# Mutating a minibinder against a 4VR domain protein

The target is a 4-vinyl reductase (4VR) domain-containing protein from the TACK group of archaea. Its binding site spans a glycine-rich turn between helices, several strands and nearby loops. Every structure here is modeled, and every verdict on binding is a prediction drawn from those models rather than a measurement.

Target sequence, possibly one domain of the protein: MSERGSGINKDWVNAVLYDLLKVVYDGFGGASKFRCCIVGRGLLKDLVEKLNLDFSNLAIPEAAKRVLEALKAIGVIGGGDVALSDVVLDLRIHDCVHLPVQKRVKESKMPSFVCLCANLCLGLIEERFGLDTELIEINQEGGTCHIRAMLFKWD

Starting binder, 67 residues: GSAFEKLMKRMKEIDKSGGKGLTPEEVEEIQDEFSEVALEEELSAEERQEFPKQYKRFKEIVLKKFQ

The predicted pose of the binder on its target:
């Protein structure tokens, strides 16, 4: 536990993130989701390397769950659950460090269009399983973010 | 379902025009319609194959229009 004046103020970092999201939304409106689907995917490679993650012989939900467990291990989230029904991927992400940003976005009547945790999972799925993905919905209920995405297989 | 059919009709109009006149607000409305179908509708096998194609087409139109 860091002393107060010696560390980064997480409320400040989240406020900066919110301000950036508002700038993006003011510029692109509904297109913001399509522009931001790749935000954070470069971090996937760093996460895999740092924690020596292995996705061999995992089905899609298990691979996505492993990403969430890695995020939990480094303190980004309190936990997460994955379900896949047909082509809809459901992520339930508990106690994400960015939950206050998502709540502020909703309070401001702006749709949620970015979830870094979801983008990491979707980036893994695209890279490892050769599928296209699309983020459909980001919602919050209490301390949980509920993300729904569609997985595409074209051939 | 009827929500799927309404969405496909709207997509036909947008596809014909290439997104001409499409506003950012309309993009949000259509995104919500896609979300409703994806989350609430029970789709037939044919509809399940068509839905992702239409979503990808919508994304292509939006990204081209709002570059």
């Amino acid at each position: 536990m860091s002393e107060r004046g010696s560390g980064i103020n997480k409320d400040w970092v989240n406020a900066v993130l919110y301000d950036l999201l508002k700038v993006v939304y003011d510029g692109f409106g509904g297109a913001s989701k399509f522009r931001c689907c790749i935000v954070g995917r470069g971090l996937l490679k760093d996460l895999v390397e740092k924690l020596n993650l292995d996705f061999s012989n995992l089905a899609i939900p298990e691979a996505a769950k492993r990403v969430l467990e890695a995020l939990k291990a480094i303190g980004v989230i309190g936990g997460g659950d994955v379900a896949l029904s047909d082509v809809v991927l459901d992520l339930r992400i508990h106690d994400c460090v960015h939950l206050p940003v998502q709540k502020r976005v909703k309070e401001s009547k702006m749709p949620s269009f970015v979830c870094l945790c979801a983008n990491l999972c979707l980036g893994l799925i695209e890279e490892r399983f050769g599928l296209d993905t699309e983020l459909i919905e980001i919602n919050q209920e209490g301390g949980t973010c509920h993300i729904r995405a569609m997985l595409f297989k074209w051939d | 379902g009827s929500a799927f059919e309404k969405l496909m009709k709207r997509m036909k109009e947008i596809d014909k025009s290439g997104g001409k006149g499409l506003t950012p607000e309309e993009v949000e409305e259509i995104q919500d319609e896609f979300s409703e179908v994806a989350l609430e509708e029970e789709l037939s096998a044919e509809e399940r194959q068509e839905f992702p194609k239409q979503y990808k087409r919508f994304k292509e139109i939006v990204l081209k229009k709002f570059q």

The binder meets the target through helices 2 and 3. Each variant mutates the best design so far and is compared with it.

1. If only mutations that improve binding are worth keeping, does A38V qualify? It does: predicted binding goes up. On helix 2, Ala38 touches only target Met150, while valine also reaches target Ile136. The branched side chain probably fills this hydrophobic patch better, and it is carried forward.

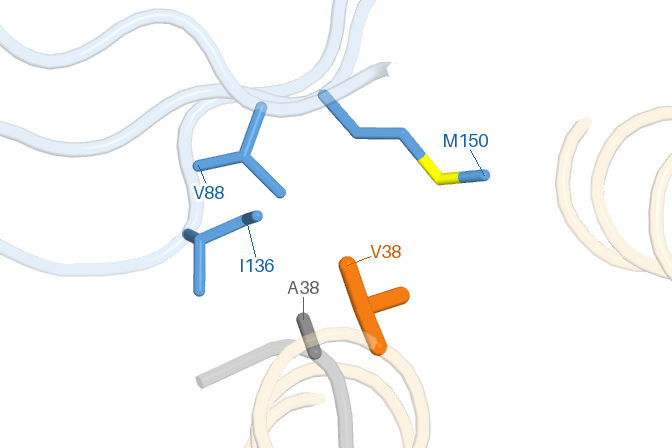
A38V beside target Val88, Ile136 and Met150, with the old side chain gray, the new one orange and target residues blue. The close-ups each come from a single predicted structure, whose polar contacts are dashed; the discussion ignores those that don't recur across predictions.

2. Are E28R, V62I and L63F together a gain or a loss? A large predicted loss. Arg28 gives up glutamate's hydrogen bond to target Tyr25 and rests against target Pro111. On helix 3, Ile62 keeps valine's partners, but Phe63 loses leucine's contact with target Phe34. The blame cannot be pinned on one mutation.

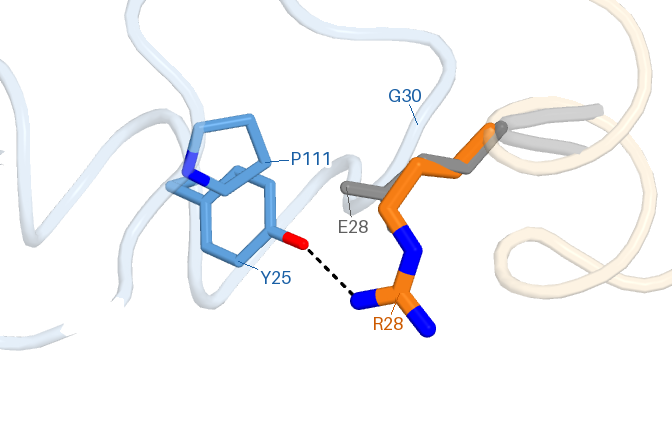
E28R with target Tyr25, Gly30 and Pro111.

3. Suppose S35I, R48K and L63T were present: would binding be poorer? Yes, far poorer in the model. Ile35 trades a hydrogen bond to the backbone of target Ile136 for packing. Lys48, though still positive, loses the salt bridge to target Asp86. Thr63 keeps its backbone hydrogen bond but no longer lies against target Phe34 and Arg35.

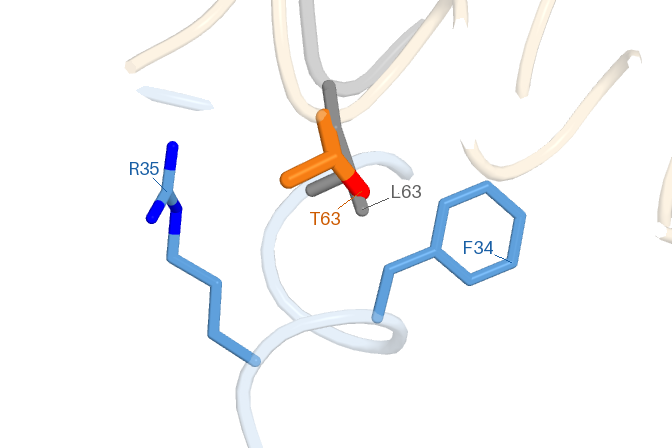
L63T with target Phe34 and Arg35.

4. Up, down or flat: predicted binding after Y55V? Down. Tyr55 on helix 3 spans target Phe34 and Glu134, whereas valine reaches only the glutamate. It seems too short to replace the ring.

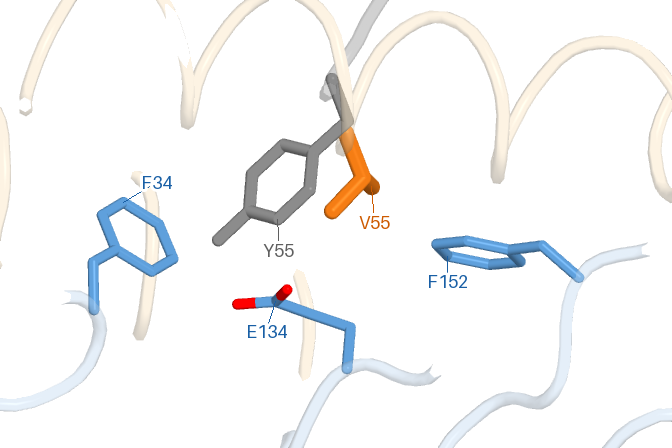
Y55V with target Phe34, Glu134 and Phe152.

5. True or false: P24K strengthens binding? False; predicted binding is essentially unchanged. Pro24, early in helix 2, only grazes target Gly30. Lysine hydrogen-bonds to the backbone of target Gly27 and lies along target Phe28 and Gly29, but these contacts bring no clear benefit, so proline stays.

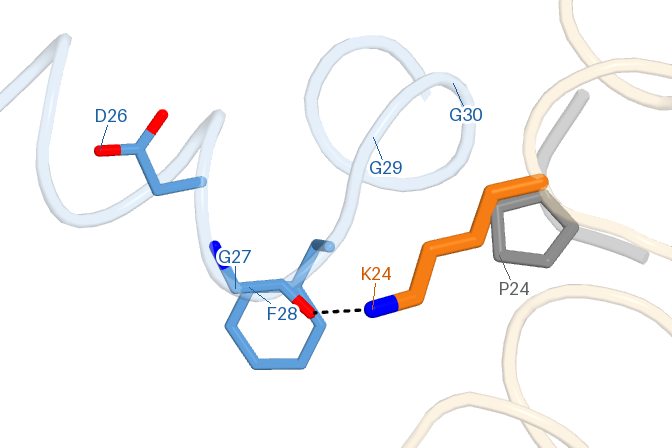
P24K with target residues Asp26 through Gly30.

6. Does K53N earn a place by improving binding? It doesn't; computed binding is flat. Lys53 on helix 3 has no lasting partner, and asparagine's new contact with target Trp154 apparently adds little.

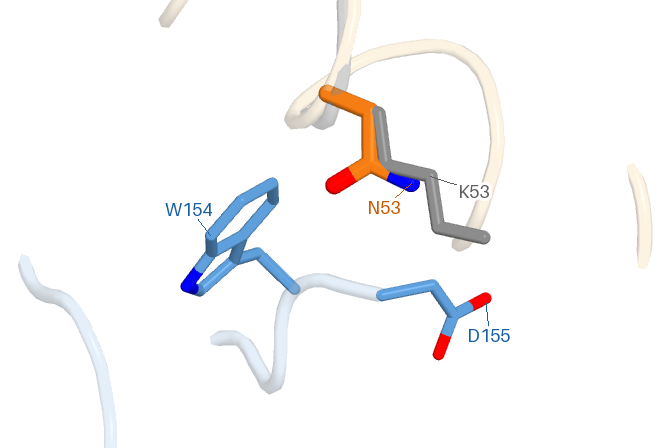
K53N with target Trp154 and Asp155.

7. Would you call Q31L a gain or a loss? A large loss, by prediction. Gln31 on helix 2 hydrogen-bonds to the backbone of target Gly30 and touches target Lys33 and Phe34. With leucine, the binder cannot be placed reliably, so its contacts are unknown. A plausible cause is that leucine's side chain cannot form that bond.

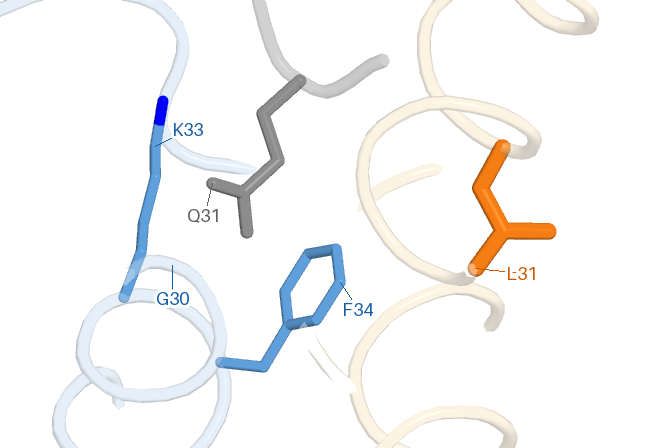
Q31L laid onto the earlier design's pose, with target Gly30, Lys33 and Phe34.

8. Suppose Q31N were present: would this be a poorer binder? No, it is predicted to be a better one, and Asn31 is kept. The shorter amide retains the bond to target Gly30 while shedding glutamine's packing. Elsewhere, binder Phe34 reaches target Glu134, and binder Leu43 and Arg48 meet target Trp154. Perhaps the shorter link lets the binder settle more snugly.

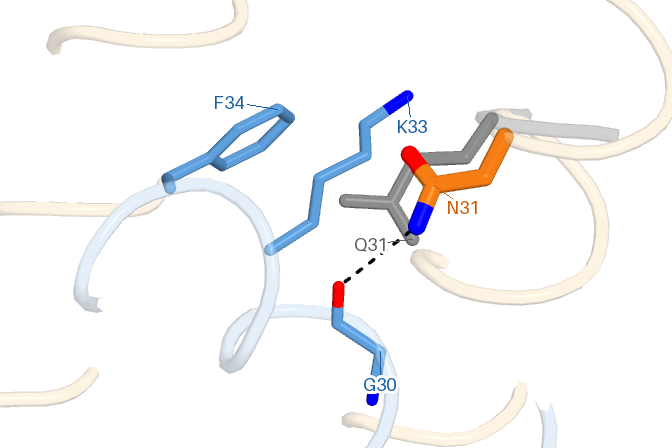
Q31N with target Gly30, Lys33 and Phe34.

9. Does predicted binding go up, down or nowhere after K16R, P24K and S35A? Up, and all three are carried forward. Position 16 on helix 1 stays clear of the target. Lys24 keeps a backbone bond to target Gly30 and adds packing along target Gly27 to Gly29, while Ala35 loses serine's hydrogen bond to target Ile136. P24K alone was neutral earlier, and the contacts do not reveal which change helps.

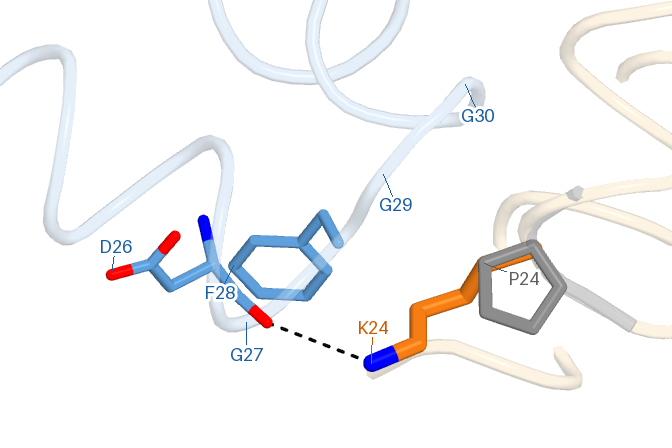
P24K with target residues Asp26 through Gly30.

10. True or false: R48A, K53N and K59R together strengthen binding? False; predicted binding gets much weaker. Ala48 loses both the salt bridge to target Asp86 and the contact with target Trp154, which Asn53 only brushes. Arg59 keeps lysine's salt bridge to target Glu134 and adds a hydrogen bond to target Thr133's backbone. Losing Arg48 is the likeliest cause, though it is not isolated.

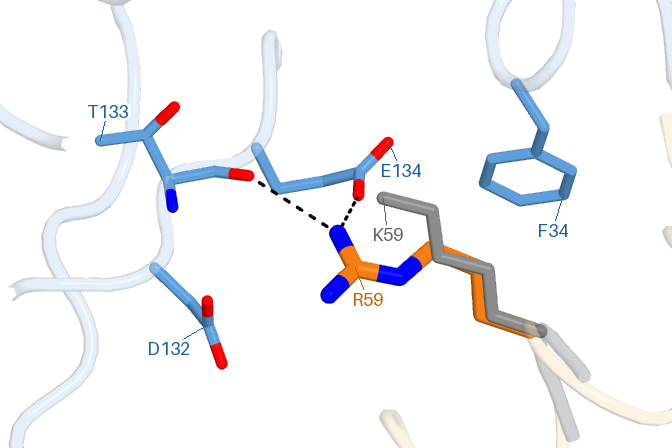
K59R with target Phe34, Asp132, Thr133 and Glu134.

11. Does K53N alone qualify as an improvement on the best design so far? No, predicted binding is flat. Neither lysine nor asparagine holds a steady contact here, which suggests the position contributes little.

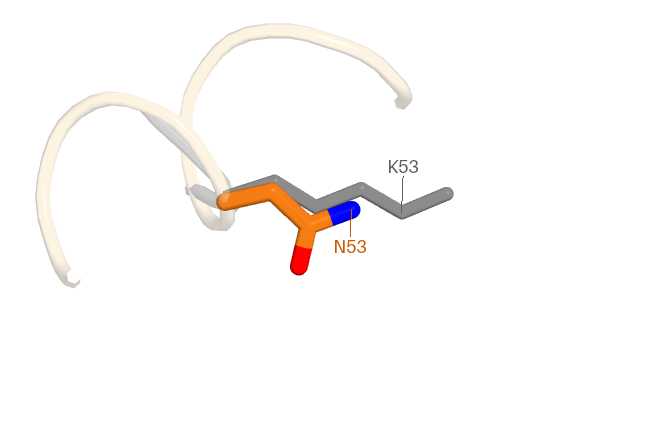
K53N, with no target residue near enough to draw.

12. Is F34R a gain or a loss for binding? A heavy predicted loss. The binder's Phe34, on helix 2, rests on target Glu134 and Met150. Arginine forms salt bridges with target Asp132 and Glu134, but it leaves the methionine and the binder adopts a different pose. The new charge pairs apparently cannot make up for the original fit.

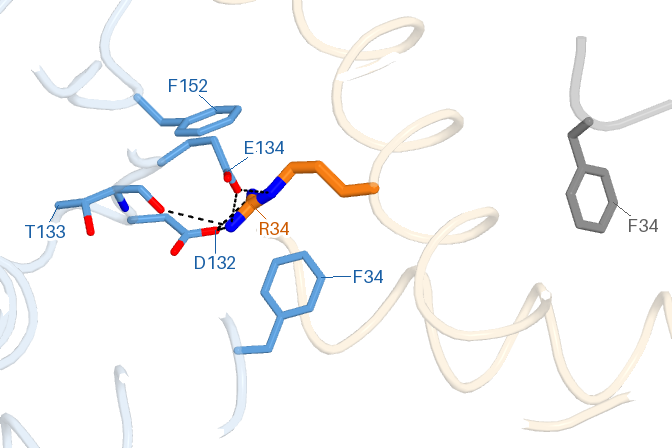
F34R with the old binder laid onto the new pose, near target Phe34, Asp132, Glu134 and Phe152.

13. Would P52G make this a poorer binder? Yes, according to the model. Pro52 on helix 3 nestles against target Phe152 and Trp154, which glycine hardly reaches. Binder Leu43 and Arg48 also lose that tryptophan, so proline's ring may support the whole patch.

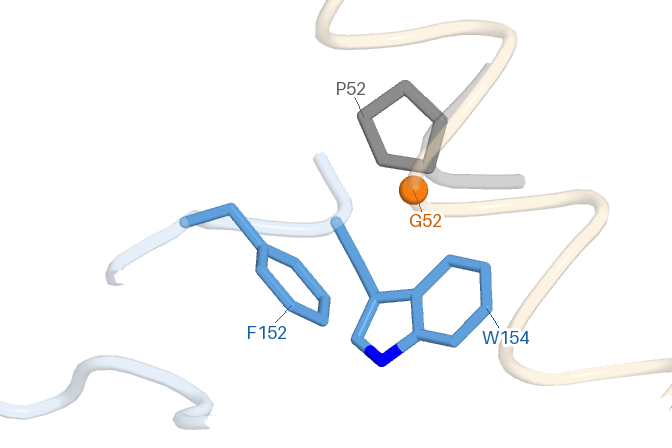
P52G with target Phe152 and Trp154.

14. Up, down or flat: predicted binding after K24N, V27S and Q49I? Sharply down. Asn24 and Ser27 only skim the target's glycine-rich turn, where their predecessors sat closely, and Ile49 loses a faint contact with the target's tail. Binder Asn31 also loses its bond to target Gly30. A looser hold on the turn may explain the drop.

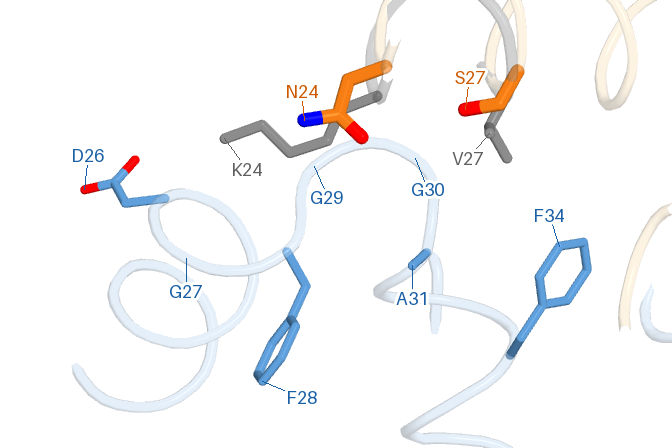
K24N and V27S with target Asp26 through Ala31, and Phe34.

15. True or false: N31M, A35T and R48E tighten binding? False; modeled binding is far weaker. Met31 touches target Lys33 and Phe34 but drops the bond to target Gly30. Thr35 gains packing against target Ile136, while Glu48 puts a negative charge beside target Asp86. Both the lost bond and the repulsion could contribute.

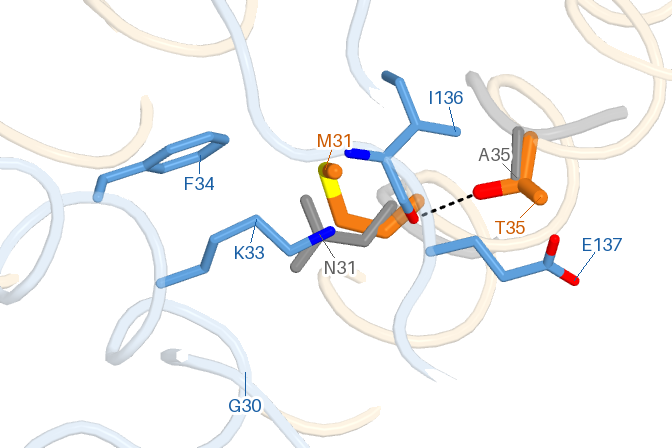
N31M and A35T with target Gly30, Lys33, Phe34 and Ile136.

16. If only improvements count, do K24R, P52A and K59V make the cut? They don't; predicted binding falls steeply. Arg24 hydrogen-bonds to the backbone of target Asp26 and Gly27 but loses the bond to Gly30. Ala52 lets go of target Trp154, and Val59 forfeits the salt bridge to target Glu134. Any of these losses might matter.

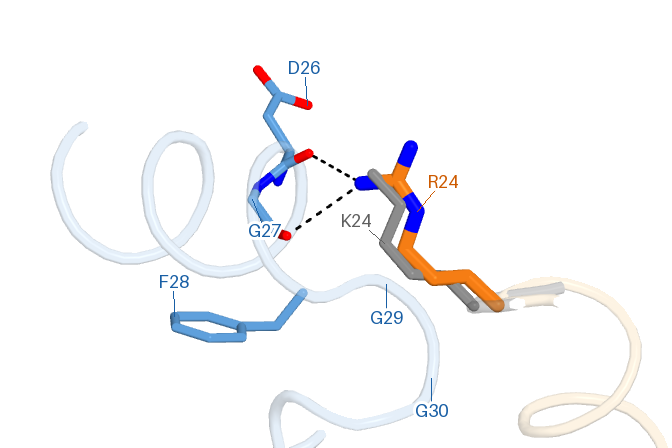
K24R with target residues Asp26 through Gly30.

17. Is K59R by itself a gain or a loss? Neither; the prediction is a wash, and lysine stays. Arginine keeps the contacts with target Phe34 and Glu134, adding a salt bridge to target Asp132 and a hydrogen bond to target Thr133 without evident benefit. Since K53N is also neutral, suspicion in variant 10 falls more firmly on R48A.

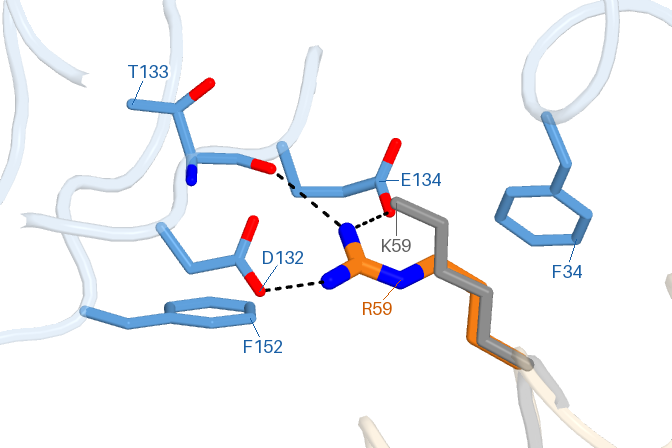
K59R with target Phe34, Asp132, Thr133 and Glu134.

18. Suppose F51M were present: would binding suffer? Yes, it is predicted to weaken. Phe51 on helix 3 only brushes target Met150 and Trp154. Methionine sits more closely against the former, but binder Leu43 and Arg48 lose the tryptophan, so the cost may be indirect.

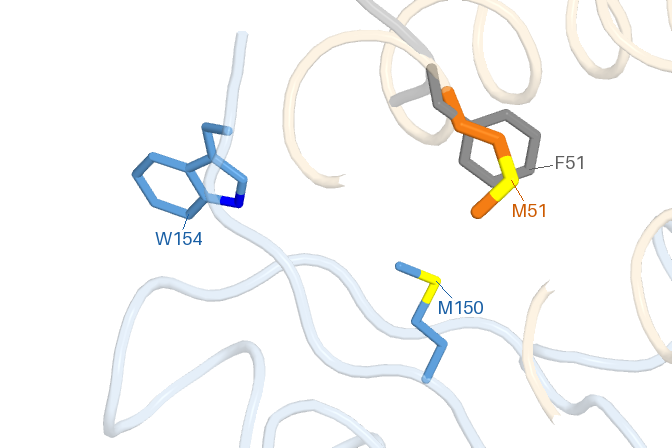
F51M with target Met150 and Trp154.

The best design overall is variant 9, carrying K16R, P24K, Q31N, S35A and A38V. It is predicted to bind far better than the start, and its interface is modeled with confidence.

Final sequence: GSAFEKLMKRMKEIDRSGGKGLTKEEVEEINDEFAEVVLEEELSAEERQEFPKQYKRFKEIVLKKFQ

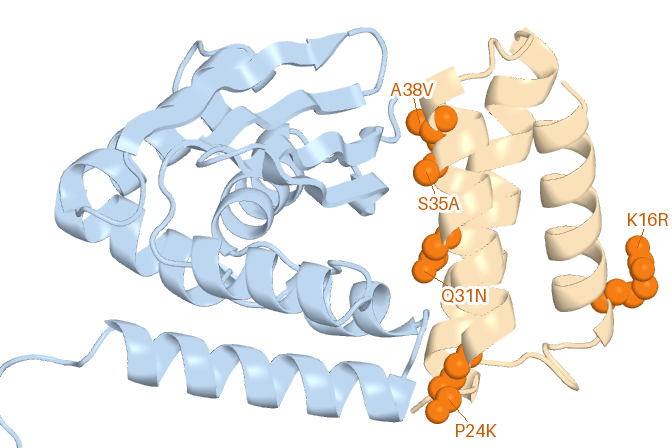
The final complex, with the target pale blue, the binder pale orange and the mutated side chains as orange spheres.

What does this target want from a binder? At its glycine-rich turn, the predictions favor an amide at binder position 31 that bonds to target Gly30, with asparagine ahead of glutamine. Binder Lys24, Val27 and Glu28 surround that contact, although the case for them rests on combined mutations.

Across the strands and tail, they favor nonpolar side chains: binder Phe34 and Val38 against target Met150, and binder Phe51 and Pro52 near target Trp154. Target Phe34 is covered by the binder's aromatic Tyr55, alongside Phe58, Val62 and Leu63.

They also favor positive partners for the target's acids: binder Arg48 for Asp86, and lysine or arginine at binder position 59 for Glu134. The models argue against nonpolar residues at binder position 31, arginine at 34, smaller side chains at 52 or 55, and probably any of the tested replacements for Arg48. Extra hydrogen bonds or salt bridges alone do not guarantee better predicted binding.